Antibody design against a YdhG-like protein from Acholeplasma laidlawii

The target is a YdhG-like domain-containing protein from Acholeplasma laidlawii.

Target sequence: MSVKEVVFVAKFESVESYLNSLSGKSLKYVETIRSLILNLNKDIHEYSAYGLLAYKVNGYTCYIGGFANHVGIYGPISDVIKLYKEPLQSYKVSKGTIQFPLDKPLDLMLIEKIIKTSLHL

The starting binder is an antibody Fv: VH: QVQLVQSGAEVKKPGSSVKVSCKASGYIFTDHAIHWVRQAPGQGLEWMGIIIIELSKDYYNQRFKGRVTITADESTSTAYMELSSLRSEDTAVYYCARHDVFSDAYDYWGQGTLVTVSS VL: DIVMTQTPLSLSVTPGQPASISCRSSQSLELSDGKTILHWYLQKPGQSPQLLIYKVSNRASGVPDRFSGSGSGTDFTLKISRVEAEDVGVYYCMQYTHQPITFGQGTKLEIK

Structure prediction before any mutation:
Amino acid sequence: MSVKEVVFVAKFESVESYLNSLSGKSLKYVETIRSLILNLNKDIHEYSAYGLLAYKVNGYTCYIGGFANHVGIYGPISDVIKLYKEPLQSYKVSKGTIQFPLDKPLDLMLIEKIIKTSLHL
Amino acid sequence: QVQLVQSGAEVKKPGSSVKVSCKASGYIFTDHAIHWVRQAPGQGLEWMGIIIIELSKDYYNQRFKGRVTITADESTSTAYMELSSLRSEDTAVYYCARHDVFSDAYDYWGQGTLVTVSS
Amino acid sequence: DIVMTQTPLSLSVTPGQPASISCRSSQSLELSDGKTILHWYLQKPGQSPQLLIYKVSNRASGVPDRFSGSGSGTDFTLKISRVEAEDVGVYYCMQYTHQPITFGQGTKLEIK
Repeated sequence: MSVKEVVFVAKFESVESYLNSLSGKSLKYVETIRSLILNLNKDIHEYSAYGLLAYKVNGYTCYIGGFANHVGIYGPISDVIKLYKEPLQSYKVSKGTIQFPLDKPLDLMLIEKIIKTSLHL
Repeated sequence: QVQLVQSGAEVKKPGSSVKVSCKASGYIFTDHAIHWVRQAPGQGLEWMGIIIIELSKDYYNQRFKGRVTITADESTSTAYMELSSLRSEDTAVYYCARHDVFSDAYDYWGQGTLVTVSS
Repeated sequence: DIVMTQTPLSLSVTPGQPASISCRSSQSLELSDGKTILHWYLQKPGQSPQLLIYKVSNRASGVPDRFSGSGSGTDFTLKISRVEAEDVGVYYCMQYTHQPITFGQGTKLEIK
């Protein structure tokens, strides 16, 4: 898998098969964020789509994924990005995307806020 | 019932652009990616690109890179494909197709839009 | 790009007889977990394509059981056990395992 490029075609039938495609720090960070998400609400549905992990509850969806140099949060999150503009100043942000580099510790408090807001929890 | 209804046929001159619309109904528009596929007269199918609406991401077949732009308007449940710098080889029927996440197949297709490029 | 090669490009079948269409890919379509994203579409005359078979062997909703798909790796087959008049059209295989998505060149089925 190209570690620098977003690969929308990469398909995994299960969460387990997606996680098995990751290694090193990318895997560790994704597993950490995954545990955080699953602890937010018992009704969250987890699945794999578009080469990412998806989390859906009450009609709201967000995605996470691991790559060569970052983990990311994806989805219809433009309002969330706007709301958290100041704490996100040091991160790469674009429409529907927030990137957390692997060479920095995860800011789990910020990530939790972002995901709770995205899922309307 | 799921429907994808495309805009009408167009006749264009070389060097111009065309924008084809694809209005979706009968499902939650943001739950499914939309692909664009074209078919030149008497020819096979050629994938052009995808918009994954929930991710705000669009990806293209590299042979079209720089000429194709795929967008979506959530307020009208409509996807668009714009092809610029038209050539006679771009004469084709253009289809939008709905991506089913679980099968990864196209479960519903638009009716097709004929774009004719002639001088 | 993955090249998808269909054979034959055209076939003419007496109603009630079987038909078989081959699709070969230039590289394996198997994902790391063993799954294969290879689909078959039918385009009837004057219509948009419609899904017949997804992920090698699964019939789409409403597709008669006379249609079946099989194969693995680089070699895939669509079979029609008894061809009917409504089966006329062009059959396309499509791979979604690799970027860019690619189709076979099509197999035209006609009734004798």

Numbering runs sequentially along each chain. The site on the target includes an N-terminal loop carrying Val6, Phe8 and Glu13, an aromatic patch around Tyr50, Tyr63 and Tyr74, and polar residues such as Lys56 and Thr61. Every structure and binding effect described here is computed rather than measured. Each variant is made from and compared with the current lead, initially the starting design.

What do heavy-chain K57E, V101L and D104E do together? The variant ranks far lower. In the current lead, Lys57 hydrogen-bonds to target Thr97, Val101 rests against target Ala49 and Tyr50, and Asp104 meets target Lys11. The variant cannot be placed reliably on the target, so its new contacts are unknown.

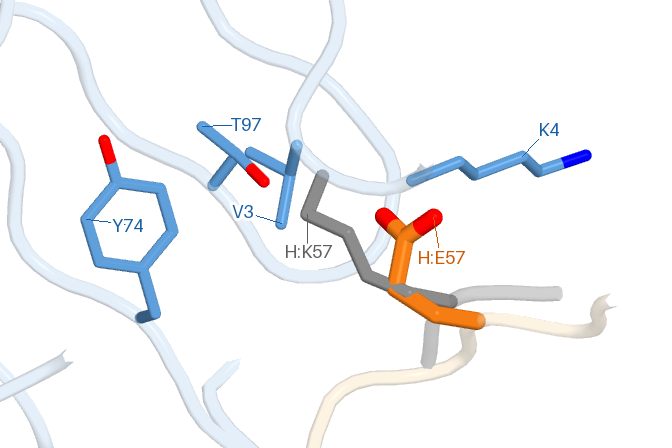
Heavy-chain K57E, with the old side chain gray, the new one orange, and target Val3, Lys4, Tyr74 and Thr97 blue. Only one of the repeated predictions is pictured each time, with dashes for its possible hydrogen bonds; the text follows the consensus of the predictions, so the two can differ.

How do heavy-chain H32W and D104E fare with light-chain I37F? They are predicted to be harmful. Trp32 only grazes target Tyr50, as the histidine does. Glu104 trades target Lys11 for Ala10, while Phe37 touches both. Moving an acidic group away from the lysine may cost something, but no mutation is isolated here.

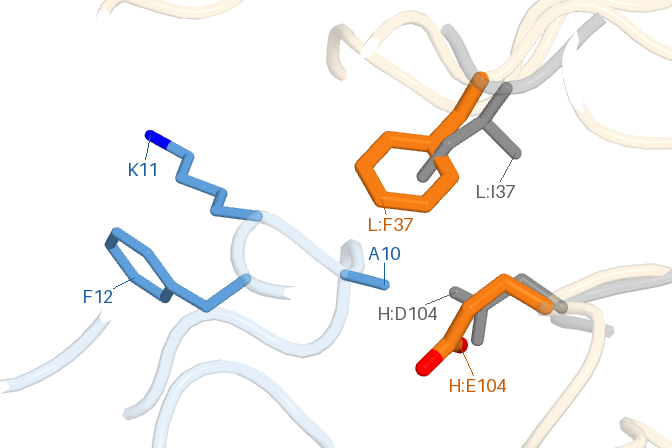
Light-chain I37F and heavy-chain D104E with target Ala10, Lys11 and Phe12.

What about heavy-chain L55K, Y59K and D104E? This variant is expected to be a much weaker binder. Leu55 normally nestles among target Tyr50, Leu52, Tyr63 and Tyr74, and Tyr59 covers target Val6 and Phe8. No trustworthy complex emerges, but charged lysines plausibly suit these hydrophobic surfaces poorly.

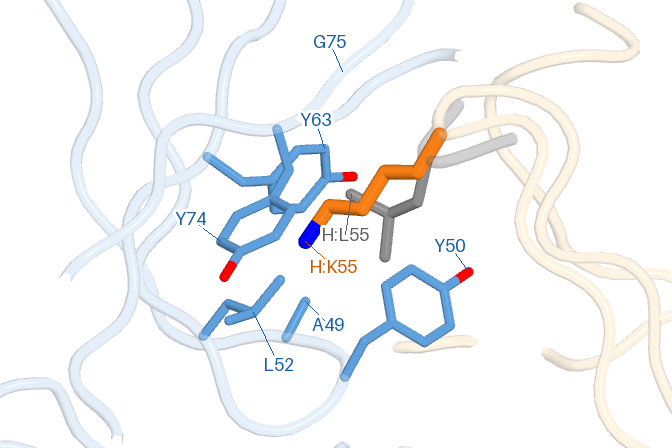
Heavy-chain L55K, overlaid on the earlier pose, with target Tyr50, Leu52, Tyr63 and Tyr74.

What does heavy-chain K57E do alone? It is expected to hurt. The glutamate lies against target Lys4 and gives up the hydrogen bond to target Thr97. Being near an opposite charge apparently does not compensate.

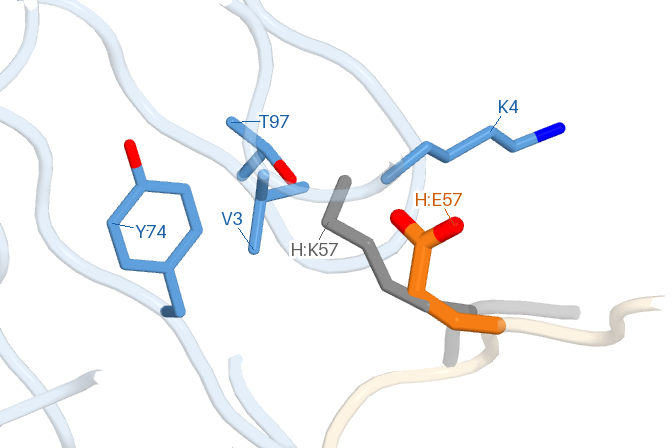
Heavy-chain K57E with target Lys4, Tyr74 and Thr97.

How does heavy-chain L55I compare? The variant is predicted to bind more weakly. Isoleucine keeps target Tyr63 and Tyr74 and adds a backbone hydrogen bond to Thr97, but leaves Tyr50 and Leu52. Heavy-chain Glu54 and Lys57 also lose their hydrogen bonds to target Thr61 and Thr97, respectively. Branching closer to the backbone may disturb the fit of this CDR-H2 loop.

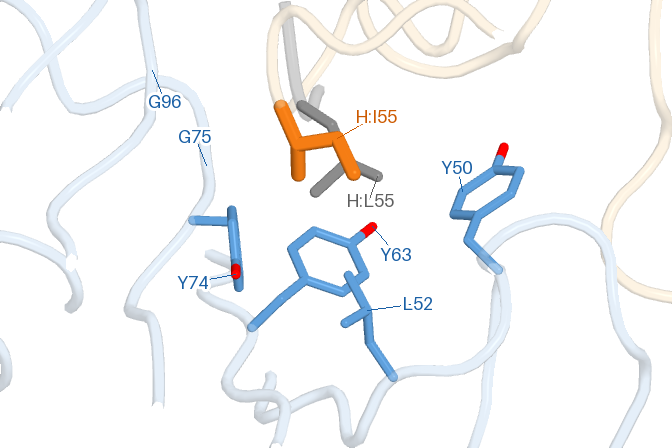
Heavy-chain L55I with target Tyr50, Leu52, Tyr63 and Tyr74.

What if heavy-chain L55I accompanies light-chain D33S, Y96F and T97A? The combination ranks lower. Ile55 again misses target Tyr50 and Leu52, and the same neighboring hydrogen bonds disappear. Ser33 lacks the aspartate's bond to target Ser17, Phe96 keeps target Val9 but loses Phe8 and Lys11, and position 97 stays peripheral. Gains elsewhere seem insufficient to offset these losses.

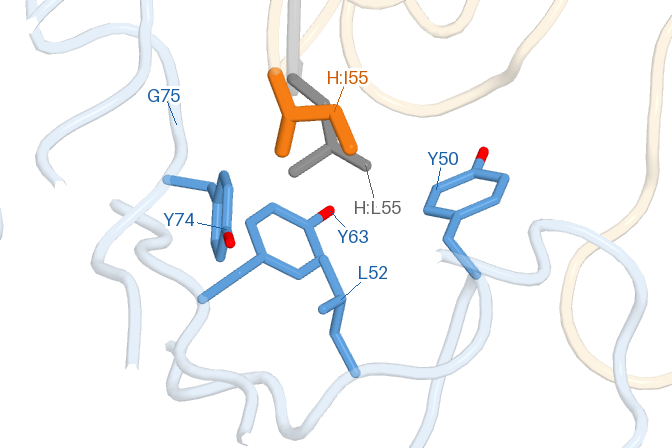
Heavy-chain L55I with target Tyr50, Leu52, Tyr63, Tyr74 and Gly75.

What is the effect of heavy-chain I52F? It is predicted to be very harmful. Ile52 touches both target Phe8 and Tyr50, and with phenylalanine there is no dependable binding arrangement. The space by those rings may be too tight for another ring.

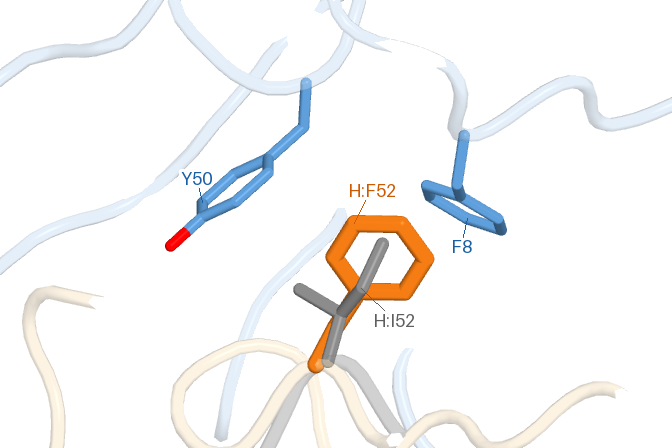
Heavy-chain I52F with target Phe8 and Tyr50.

Where do light-chain D33E, Y96G and H98A leave the design? It is expected to be a weaker binder. Glu33 loses the hydrogen bond to target Ser17, and glycine removes the ring lying along target Phe8, Val9 and Lys11. The antibody shifts, with Ala98 reaching target Lys4, which suggests a changed hold on the N-terminal loop.

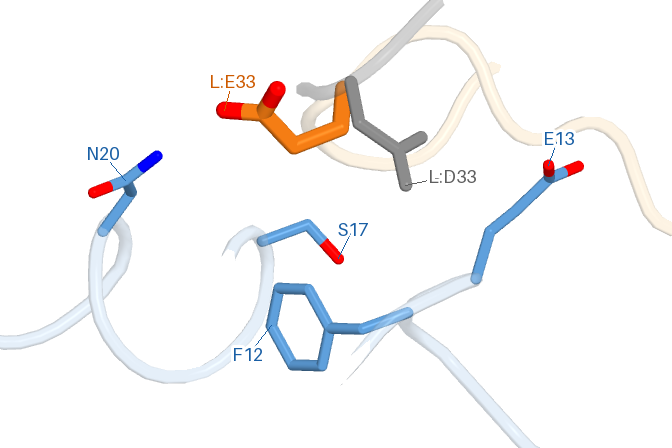
Light-chain D33E with target Phe12, Glu13, Ser17 and Asn20.

What does light-chain H98D do? It is predicted to be helpful, and the variant becomes the current lead. Histidine and aspartate both merely brush target Val9, so the benefit seems indirect. Nearby, light-chain Tyr96 gains a hydrogen bond to the backbone of target Phe8, and light-chain Ile101 settles against that residue, perhaps reflecting a better-seated CDR-L3.

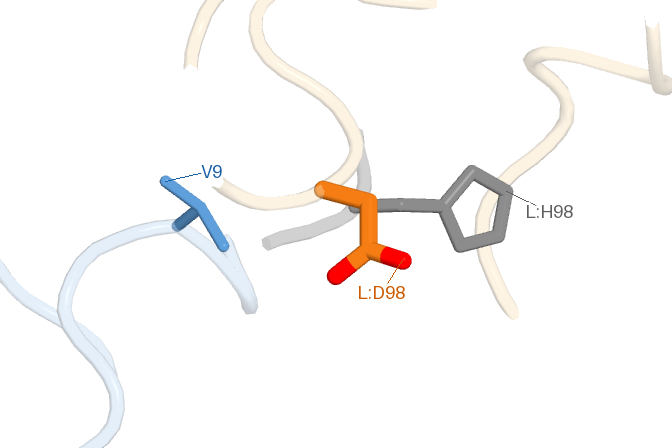
Light-chain H98D with target Val9.

How do heavy-chain K57R, Y59N and H99Y fare? The variant is predicted to bind more tightly, and all three carry forward. Arg57 keeps the hydrogen bond to target Thr97 and also lies against Val6 and Phe8, as its long chain and flat, charged end allow. Asn59 stays on target Phe8 and hydrogen-bonds to Lys4, where Tyr59 in the previous lead bonds to the Val6 backbone. Tyr99 retains contact with target Tyr50. Some contacts go, including heavy-chain Leu55 with target Leu52, and the gain cannot be assigned to one mutation.

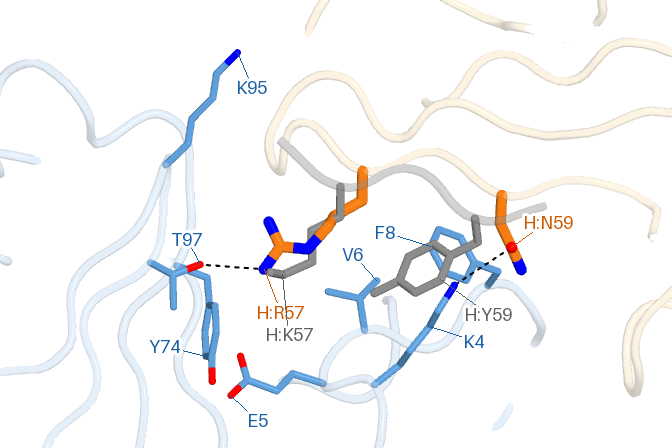
Heavy-chain K57R and Y59N with target Lys4, Val6, Phe8 and Thr97.

What follows from heavy-chain S56A, N59S and Y99W with light-chain I37L? The variant ranks far lower. Ala56 still touches target Lys95, but the shorter Ser59 lets go of target Lys4 and Phe8. Trp99 only skims target Tyr50, and Leu37 likewise loosens from target Ala10. Several lapses in fit may add up.

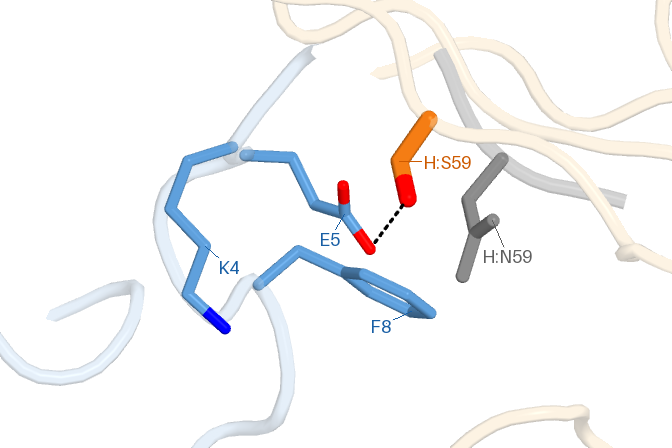
Heavy-chain N59S with target Lys4, Glu5 and Phe8.

What about heavy-chain R57K, D58E and F102E with light-chain D98Q? They are expected to hurt greatly. Lys57 keeps target Phe8 but loses Val6 and the Thr97 bond. Phe102 leans on target Tyr47, whereas glutamate finds no lasting partner. Positions 58 and 98 remain marginal, so lost packing at 57 and 102 is a plausible cause, though undoing Asp98 may also matter.

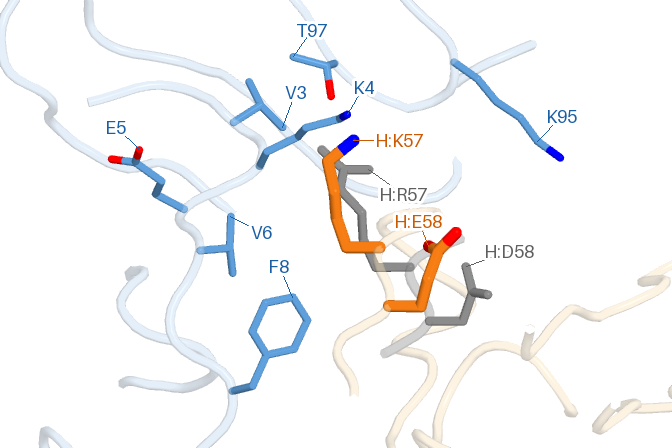
Heavy-chain R57K and D58E with target Val6, Phe8, Lys95 and Thr97.

How do heavy-chain I53P and D104N combine with light-chain K35N? The variant is predicted to bind much more weakly. Asn35 adds a hydrogen bond to target Glu13, but target Ala10 loses its contacts with heavy-chain position 104 and light-chain Leu31 and Ile37, along with its backbone bond to light-chain Tyr96. Position 53 has no persistent target contact either way, though proline could distort CDR-H2.

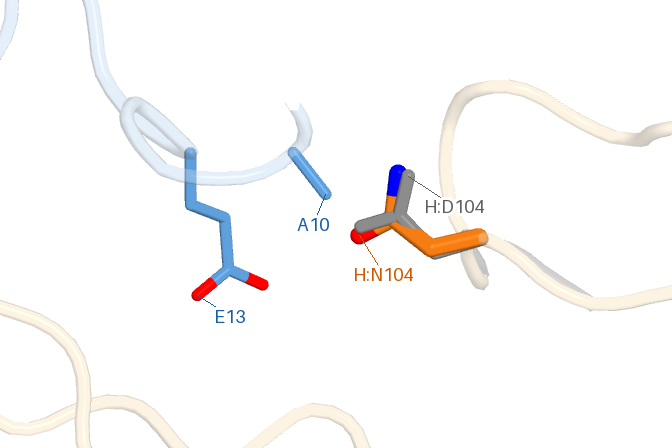
Heavy-chain D104N with target Ala10 and Glu13.

What does light-chain K35N do by itself? It is predicted to be harmful. Asparagine still meets target Glu13, but lacks the positive charge that may favor lysine there. Heavy-chain Arg57 also leaves target Val6, and light-chain Leu31 leaves target Ala10.

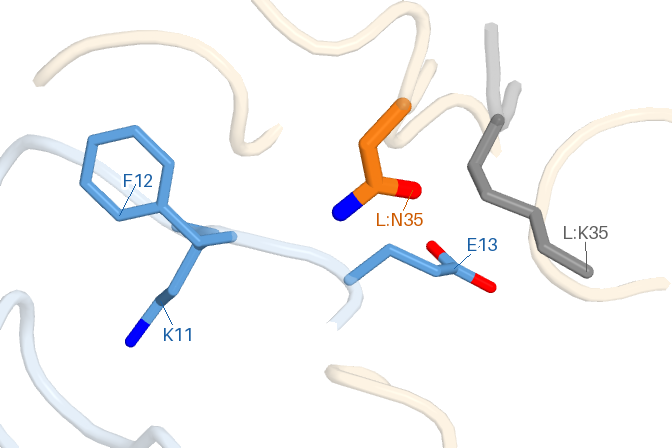
Light-chain K35N with target Lys11, Phe12 and Glu13.

What happens with heavy-chain D104N and light-chain S32K, K35N and Q99S? This variant is expected to be a stronger binder and becomes the current lead. Asn104 stays against target Ala10 while removing a negative charge near target Glu13, which Asn35 still touches. Position 32 has no stable target contact and position 99 remains peripheral, while heavy-chain Phe102 gains target His45. Relief of repulsion may contribute, but D104N and K35N also occur in the much lower-ranked proline variant, so the credit belongs to the combination.

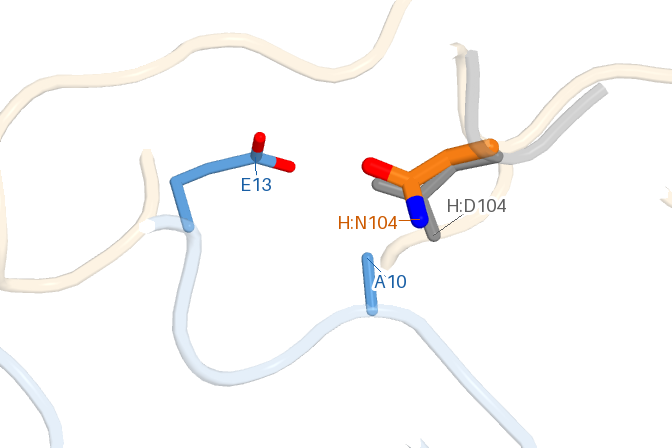
Heavy-chain D104N beside target Ala10 and Glu13.

How do heavy-chain E54Q, F102Y and N104S compare? They rank lower and are not kept. Gln54 holds target Tyr63 but loses the bond to Thr61, perhaps because an amide accepts hydrogen bonds less well than a carboxylate. Tyr102 leaves target His45 and Tyr47, and Ser104 makes only glancing contact with target Ala10 and Glu13.

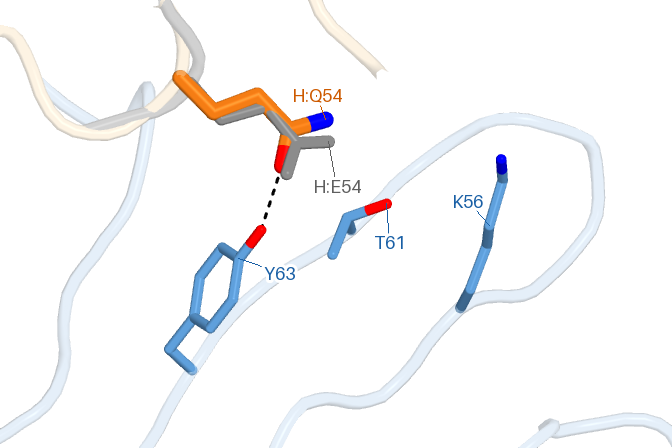
Heavy-chain E54Q with target Lys56, Thr61 and Tyr63.

The best design carries heavy-chain K57R, Y59N, H99Y and D104N with light-chain S32K, K35N, H98D and Q99S. It ranks far higher than the start, and its interface is predicted with confidence.

Final sequence: VH: QVQLVQSGAEVKKPGSSVKVSCKASGYIFTDHAIHWVRQAPGQGLEWMGIIIIELSRDNYNQRFKGRVTITADESTSTAYMELSSLRSEDTAVYYCARYDVFSNAYDYWGQGTLVTVSS VL: DIVMTQTPLSLSVTPGQPASISCRSSQSLELKDGNTILHWYLQKPGQSPQLLIYKVSNRASGVPDRFSGSGSGTDFTLKISRVEAEDVGVYYCMQYTDSPITFGQGTKLEIK

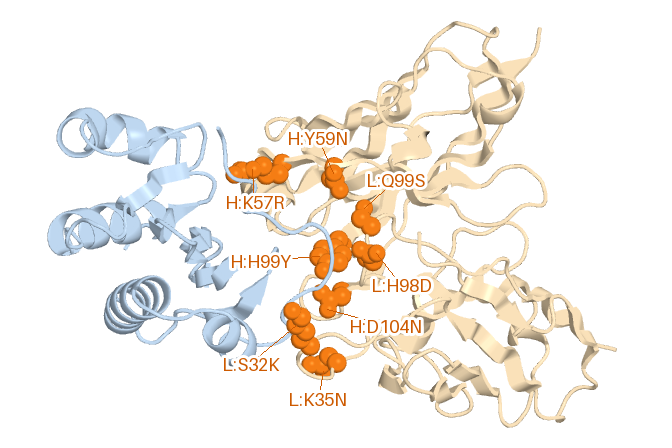
The final complex, with the target pale blue, the binder pale orange and side chains that differ from the start as orange spheres.

The predictions favor closely fitted side chains around the target's aromatic residues. On the heavy chain, Ile50 and Ile52 cover target Phe8, Leu55 sits among target Tyr50, Tyr63 and Tyr74, and Tyr99, Val101 and Phe102 span the target surface from His45 to Tyr50. Heavy-chain Arg57 and Asn59, adopted together with Tyr99, also meet target Phe8. Polar support comes from acidic heavy-chain residues: Asp31 pairs with target Lys56, and Glu54 hydrogen-bonds to target Thr61 and Tyr63.

On the light chain, the predictions favor Tyr96 bonding to the backbone of the target's N-terminal loop, Asp33 bonding to target Ser17, Lys55 pairing with target Glu13, and aspartate at 98. Neutral asparagines at heavy-chain 104 and light-chain 35 are favored only within their final combination. Single mutations argue against phenylalanine at heavy-chain 52, isoleucine at 55, glutamate at 57, and light-chain K35N alone. Less certainly, the combinations argue against lysine at heavy-chain 55 or 59, and against replacing heavy-chain Phe102 or light-chain Tyr96.